Engineer: How does an antibody grip a surface that puts exposed aromatic rings beside an acidic loop? The target is the MATH domain of the Dictyostelium discoideum TNF receptor-associated factor family protein DDB_G0290971.

Target sequence: KNSIIFATFSTHKLKRVNEGISTVPLDVGNNKFKLTLYPNGYDESNKGNISAYLYRVSINEPAVKVSFTFVFNNQDSRKNRTYRIQEYTFNGGATSGWGYPKTLKTVDVDSANGWLTDEDKLVIGLRI

Starting Fv: VH: EVQLQQSGAELVRPGALVKLSCKASGFTSTLYTMHWVKQRPEQGLELIGWINPSDLLTIYDPKFQDKASITADTSSNTAYLQLSSLTSEDTAVYYCARLEDGSLDYWGQGTTLTVSS VL: DIKMTQSPSSMSASLGESVTITCKASRDIEDDLSWYQQKPWKSPKTLIYYADKLADGVPSRFSGSGSGQDYSLTISSLESDDTATYYCLQSEDVLPTFGSGTKLELK

The predicted pose of the binder on its target:
Amino acid sequence: KNSIIFATFSTHKLKRVNEGISTVPLDVGNNKFKLTLYPNGYDESNKGNISAYLYRVSINEPAVKVSFTFVFNNQDSRKNRTYRIQEYTFNGGATSGWGYPKTLKTVDVDSANGWLTDEDKLVIGLRI
Amino acid sequence: EVQLQQSGAELVRPGALVKLSCKASGFTSTLYTMHWVKQRPEQGLELIGWINPSDLLTIYDPKFQDKASITADTSSNTAYLQLSSLTSEDTAVYYCARLEDGSLDYWGQGTTLTVSS
Amino acid sequence: DIKMTQSPSSMSASLGESVTITCKASRDIEDDLSWYQQKPWKSPKTLIYYADKLADGVPSRFSGSGSGQDYSLTISSLESDDTATYYCLQSEDVLPTFGSGTKLELK
Repeated sequence: KNSIIFATFSTHKLKRVNEGISTVPLDVGNNKFKLTLYPNGYDESNKGNISAYLYRVSINEPAVKVSFTFVFNNQDSRKNRTYRIQEYTFNGGATSGWGYPKTLKTVDVDSANGWLTDEDKLVIGLRI
Repeated sequence: EVQLQQSGAELVRPGALVKLSCKASGFTSTLYTMHWVKQRPEQGLELIGWINPSDLLTIYDPKFQDKASITADTSSNTAYLQLSSLTSEDTAVYYCARLEDGSLDYWGQGTTLTVSS
Repeated sequence: DIKMTQSPSSMSASLGESVTITCKASRDIEDDLSWYQQKPWKSPKTLIYYADKLADGVPSRFSGSGSGQDYSLTISSLESDDTATYYCLQSEDVLPTFGSGTKLELK
């Protein structure tokens, strides 16, 4: 099944490594996930890059295998960046997640480069 | 001074469970992912997985997903690697290492695990 | 995950010579490639990070190059102390992966 969920993020105030912005829980079948964006990197090794991770929120559930894609939307759709994960198994009993530690460079994310909307938001599509 | 101090050598029987530790000092451990690496005698390096102490997210190589459990205790700045259902294939040196600037820049001294009948 | 193909698996060389070790990734890793030296009974040591940047304290006779999927470590003016096993590591992906290693012995 293909599900497309769009999320918008205000990234302009987050400057610390390890600071994330998360969606509300997203229902995908019988499972709940959240998308967390780290505008200045998930950890020090990824500082200066936007990290994006999909976390499983539903706990005490059977493991589930999913494929998913992040689509970072540019005002010029030819410049969209896609990040695909195939057949990852999310465990049900512990914190479980997967994603991309480096996507866009933090310094490149501005309106001039087409990454921010008129409301200063970065728009990410999640296909799952 | 960045240090990763690992627990001492272990000699265990097949089928047992063991928990190895890696205590971090000299840096803000919640800003770094902590990686566990296996090296069998005369073999190469294999990444088992990693943990981020800030959110406790763990990532495993699928090869180790049913063998290893990685945890962390942020109050003591210690990461743990638990290995279950031990066999002779688990005899190895296990390292913890910190990822910085795209490389594992600091490594623990290694813990030797011997699984012997 | 990203497969790293490292070659050669072993090599011998003489003092003063230059050698090159290669790693090929199964997809573009955008220079997120590091090189390590490991001597027997010791933890690995970082030589090169971000494909071509020399780690602190590493002699300049070690150098890294490459981009995309293809990366190389070159050791010039070999010294006896360079006898070791060398590994590459990609860290572009959530799950980093090592190459299989290259044993270098000096004659």

Analyst: It has to cover the rings while accommodating the charges. Every structure and outcome here is predicted, not measured. Numbering is sequential along each chain. HC and LC mark the antibody's heavy and light chains, and unmarked residues are the target's.

Engineer: HC Thr33 touches Tyr42 and hydrogen-bonds to Asp43, while HC Asp101 grazes Ser45. Briefly: HC T33M with HC D101G, and binding?

Analyst: The pair impairs predicted binding, and the mutant cannot be placed reliably. Methionine lacks threonine's hydroxyl and glycine may loosen the loop, so either could be responsible.

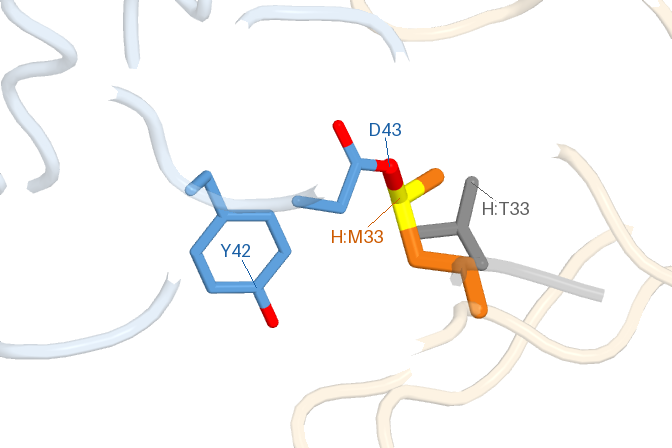
HC T33M near Tyr42 and Asp43, with the old side chain gray, the new one orange and target residues blue. Each close-up shows one of several predicted models, with close polar atoms joined by dashes; the text goes by what most predictions agree on, which may be fewer bonds.

Engineer: HC Leu57 lies against Tyr53, Tyr55, Thr95, Ser96 and Gly97. Is predicted binding worse or better with HC L57F?

Analyst: Worse, with no dependable binding geometry. The larger, rigid ring may not fit against these residues.

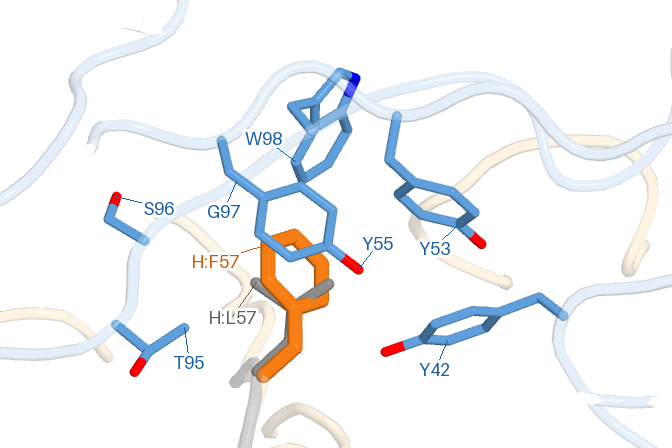
HC L57F, overlaid on the earlier design's pose, near Tyr53, Tyr55 and Gly97.

Engineer: HC Asn52 touches and hydrogen-bonds to Tyr42. Does HC N52H retain, exceed or fall short of the reference's binding?

Analyst: It far exceeds it in the prediction and becomes the reference. Histidine bonds to the Tyr42 backbone, and HC Trp50 gains Tyr53, though HC Thr33 loses its Asp43 bond. A ring that both covers tyrosine and hydrogen-bonds probably suits this spot.

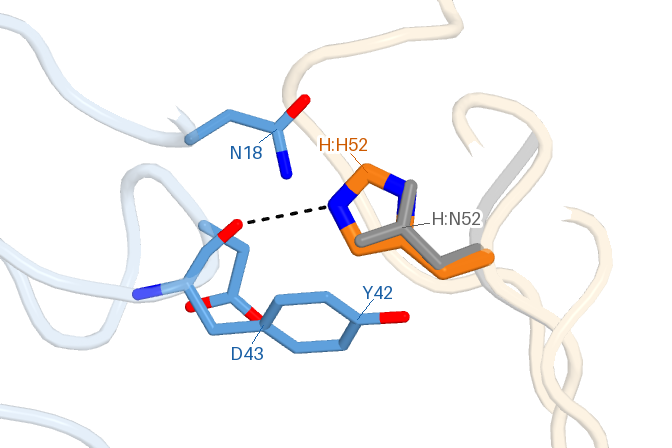
HC N52H with Asn18, Tyr42 and Asp43.

Engineer: HC Thr33 now rests on Asp43, and LC Val94 on Tyr53 and Trp98. What consequence does HC T33S with LC V94Q have?

Analyst: Predicted binding becomes much weaker, and the complex is uncertain. Losing threonine's methyl could matter, as could putting a polar amide against aromatic rings.

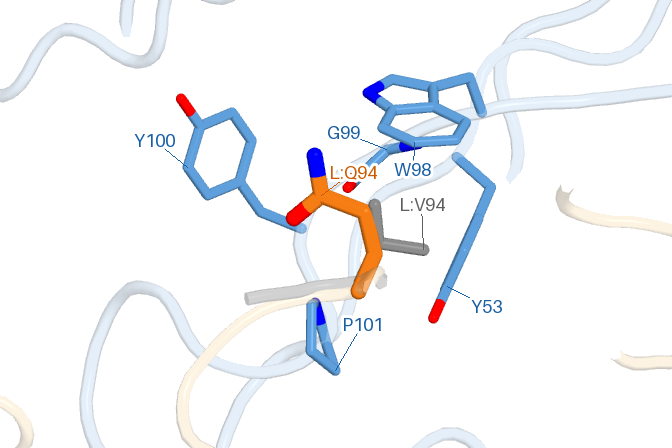
LC V94Q beside Tyr53 and Trp98.

Engineer: Is the binder improved by HC D101E with LC V94P? The aspartate skims Ser45, and the valine meets those same two rings.

Analyst: It appears so in the prediction, and both changes carry forward. HC Glu101 makes a backbone hydrogen bond with Ser45, while LC Pro94 contacts Tyr53, Trp98, Gly99 and Pro101. Proline plausibly stiffens the loop and nests against the rings, but neither change earns the credit alone.

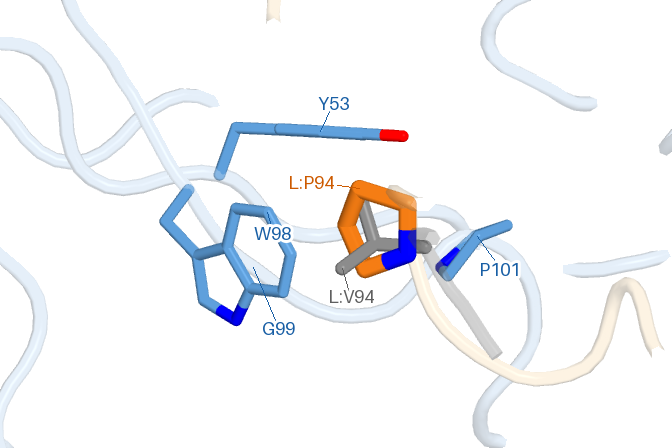
LC V94P with Tyr53, Trp98, Gly99 and Pro101.

Engineer: HC Leu31 touches Val17 and Glu44, bonding backbone to backbone with the latter. HC His52 now bonds to Asn18 as well as Tyr42. What about HC L31S with HC H52R?

Analyst: They greatly impair predicted binding, leaving no trustworthy arrangement. Serine offers less nonpolar surface, and arginine may be too long to replace histidine.

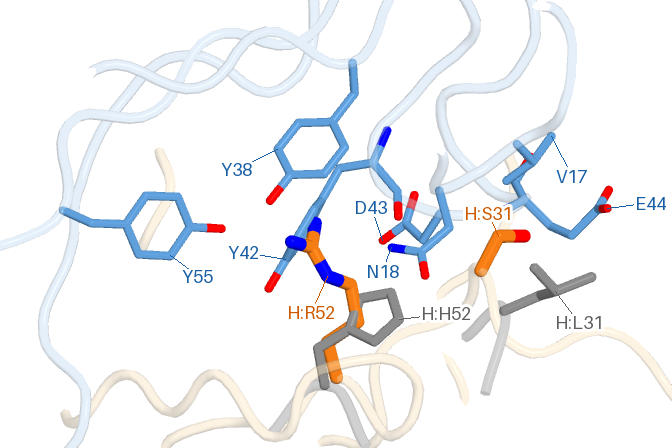
HC H52R and HC L31S, overlaid on the earlier design's pose, near Val17, Asn18, Tyr42 and Glu44.

Engineer: LC Glu92 brushes Tyr100 and Pro101, and LC Asp93 sits on Trp98. Worse or better with LC E92F and LC D93M?

Analyst: Better, as modelled, so this mutant is the new reference. LC Phe92 meets Tyr100, LC Met93 spans Trp98 and Tyr100, and LC Arg27 gains a hydrogen bond to Tyr100. Nonpolar side chains probably cover these rings better than carboxylates, which are costly to strip of water.

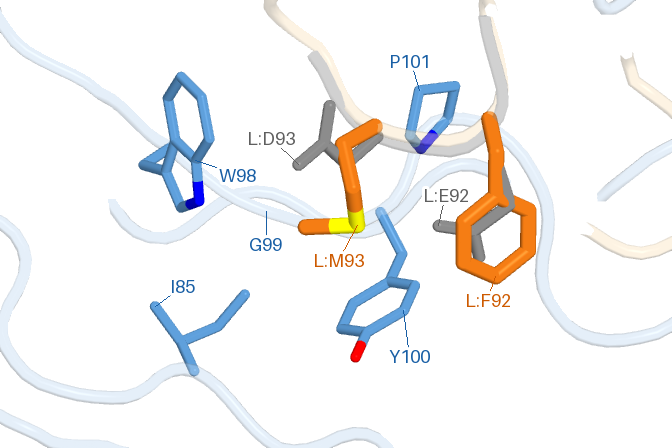
LC D93M and LC E92F near Trp98, Tyr100 and Pro101.

Engineer: HC Tyr32 leans on Glu44, and HC Leu57 on Tyr55, Thr95 and Ser96. How does HC Y32D with HC L57S compare with the reference?

Analyst: Its predicted binding falls far short, and its placement is unresolved. Aspartate may repel Glu44, while serine gives up leucine's nonpolar contact.

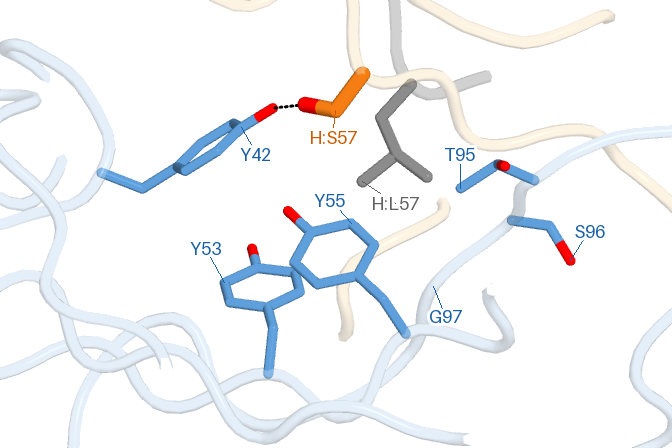
HC L57S near Tyr55, Thr95 and Ser96.

Engineer: HC Thr33 contacts Asp43, and LC Phe92 contacts Tyr100. What follows from HC T33E with LC F92W?

Analyst: Binding is expected to become much weaker. Tryptophan still meets Tyr100, but glutamate sits close to Asp43, and HC His52 loses Asn18. Charge repulsion is the likelier cause, although the pairing leaves that open.

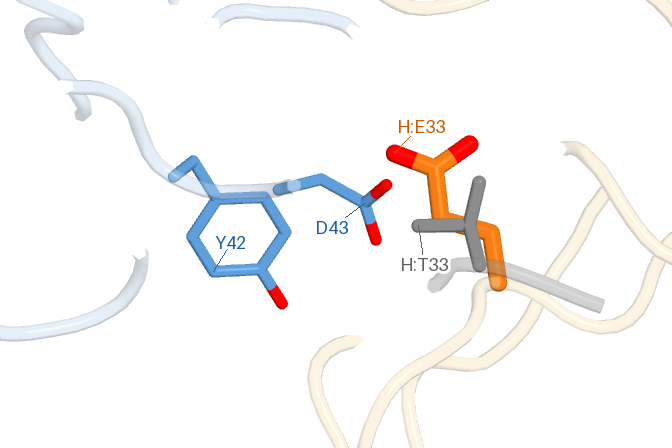
HC T33E with Tyr42 and Asp43.

Engineer: Do HC Y32H and HC L57G improve the binder? The tyrosine still touches Glu44, and the leucine Tyr55, Thr95 and Ser96.

Analyst: It appears not; predicted binding is about the same, and the reference stays. Histidine keeps the Glu44 contact, glycine only grazes Tyr42, and HC Asp55 gains a bond to Asn18. Leucine therefore seems dispensable here, which casts more suspicion on HC Y32D in the earlier pair.

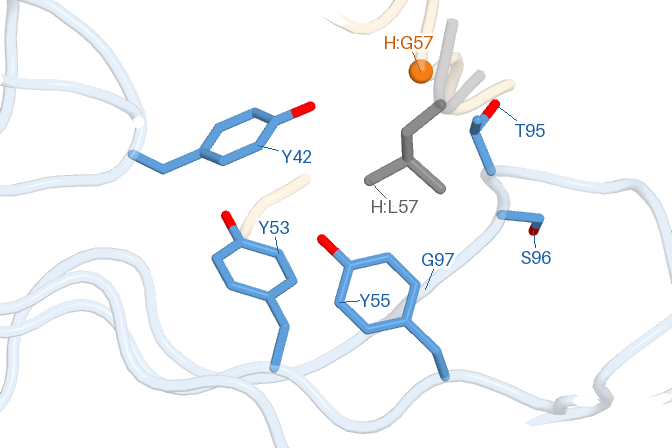
HC L57G near Tyr42, Tyr55, Thr95 and Ser96.

Engineer: HC His52 touches and bonds to both Asn18 and Tyr42. Briefly: HC H52E?

Analyst: It severely impairs predicted binding, with no reliable complex emerging. Glutamate cannot donate a side-chain hydrogen bond as histidine can, and it probably brings unwelcome charge toward Asp43.

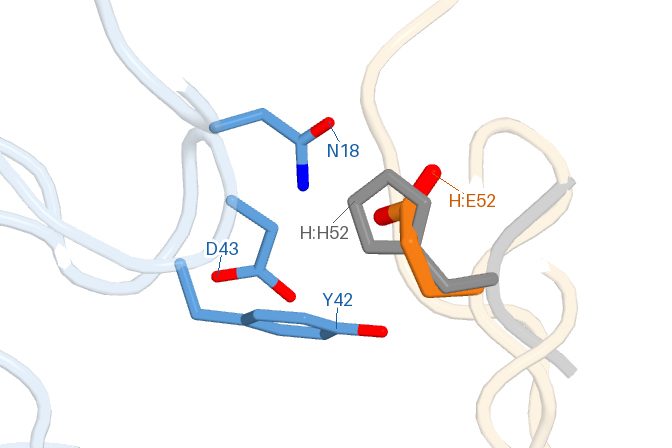
HC H52E with Asn18, Tyr42 and Asp43.

Engineer: LC Met93 covers Trp98 and Tyr100, and LC Pro94 touches Tyr53, Trp98, Gly99 and Pro101. Worse or better with LC M93I and LC P94D?

Analyst: Far worse by prediction, and the geometry is uncertain. A carboxylate among those rings is plausibly costly, though branched isoleucine may also fit poorly.

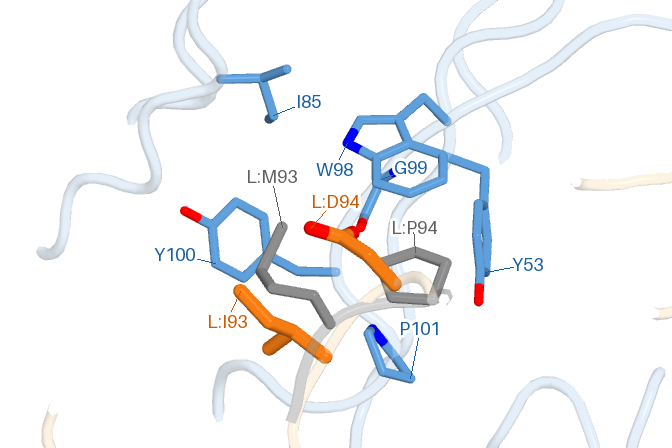
LC P94D and LC M93I near Tyr53, Trp98, Tyr100 and Pro101.

Engineer: LC Asp32 forms a salt bridge with Lys102, and LC Leu95 rests against Trp98. Does LC D32T with LC L95D retain, exceed or fall short of the reference's binding?

Analyst: It falls far short in the model and finds no convincing placement. Losing the salt bridge and putting charge beside Trp98 could each contribute.

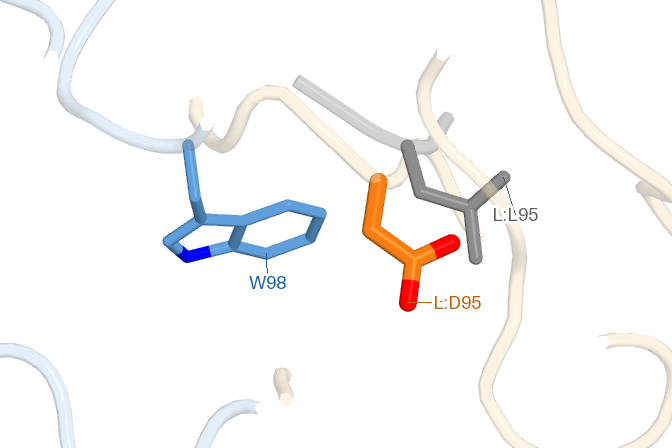
LC L95D beside Trp98.

Engineer: HC Ser54 has only slight contact with Asn18. What consequence does HC S54P have?

Analyst: Essentially none for predicted binding, so it is not kept. Proline also just skims Asn18. HC His52 trades its Asn18 contacts for another bond to Tyr42, while HC Thr30 makes a backbone bond with Asn18, suggesting an adaptable edge.

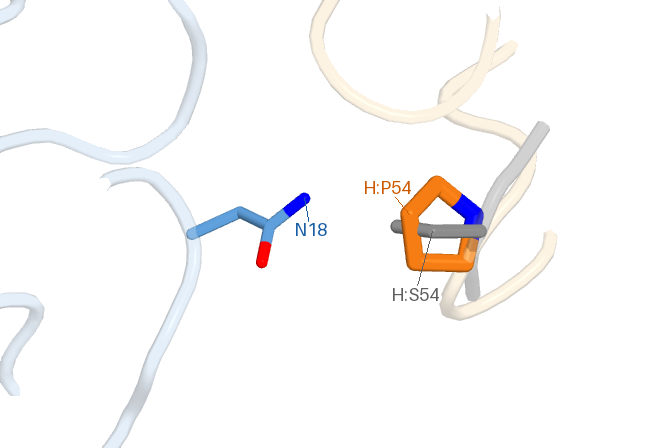
HC S54P beside Asn18.

Engineer: HC Thr33 still sits against Asp43. Is the binder improved by HC T33N?

Analyst: It appears not; predicted binding worsens. Asparagine bonds to Asp43, but HC His52 loses Asn18 and its bond to the Tyr42 backbone. The new bond may come at the cost of unsettling that histidine.

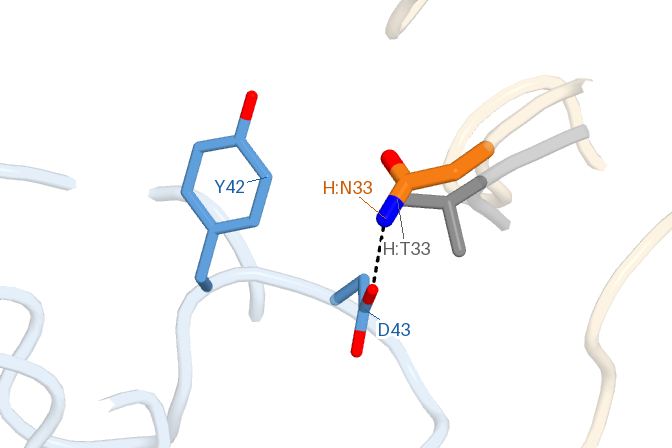
HC T33N with Tyr42 and Asp43.

Engineer: Which design is best overall?

Analyst: The one carrying HC N52H and D101E with LC E92F, D93M and V94P. Its predicted binding is far better than the starting design's, and its interface is confidently modelled.

Final Fv: VH: EVQLQQSGAELVRPGALVKLSCKASGFTSTLYTMHWVKQRPEQGLELIGWIHPSDLLTIYDPKFQDKASITADTSSNTAYLQLSSLTSEDTAVYYCARLEEGSLDYWGQGTTLTVSS VL: DIKMTQSPSSMSASLGESVTITCKASRDIEDDLSWYQQKPWKSPKTLIYYADKLADGVPSRFSGSGSGQDYSLTISSLESDDTATYYCLQSFMPLPTFGSGTKLELK

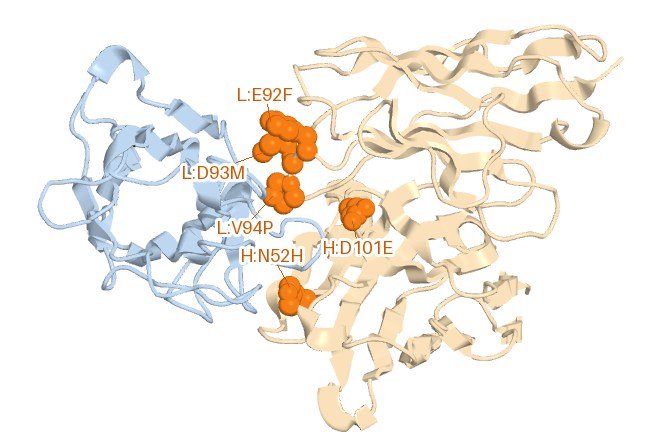
The final complex, with the target pale blue, the binder pale orange and side chains that differ from the start as orange spheres.

Engineer: So what does this target want from a binder?

Analyst: The predictions favor histidine at HC 52 against Tyr42, the clearest single gain, and threonine at HC 33, where every replacement, alone or paired, fared worse. They favor nonpolar cover for Tyr53, Trp98 and Tyr100 from LC Phe92, Met93, Pro94 and Leu95, though that evidence comes from paired changes. The favored design also has backbone bonds from HC Leu31 to Glu44 and HC Glu101 to Ser45, plus the salt bridge from LC Asp32 to Lys102.

HC 54 tolerates proline, and HC 57 tolerates glycine alongside HC His32, but phenylalanine there is disfavored. Above all, the predictions argue against acids at HC 32, 33 and 52 near the acidic loop, and at LC 92 to 95 against the aromatic rings.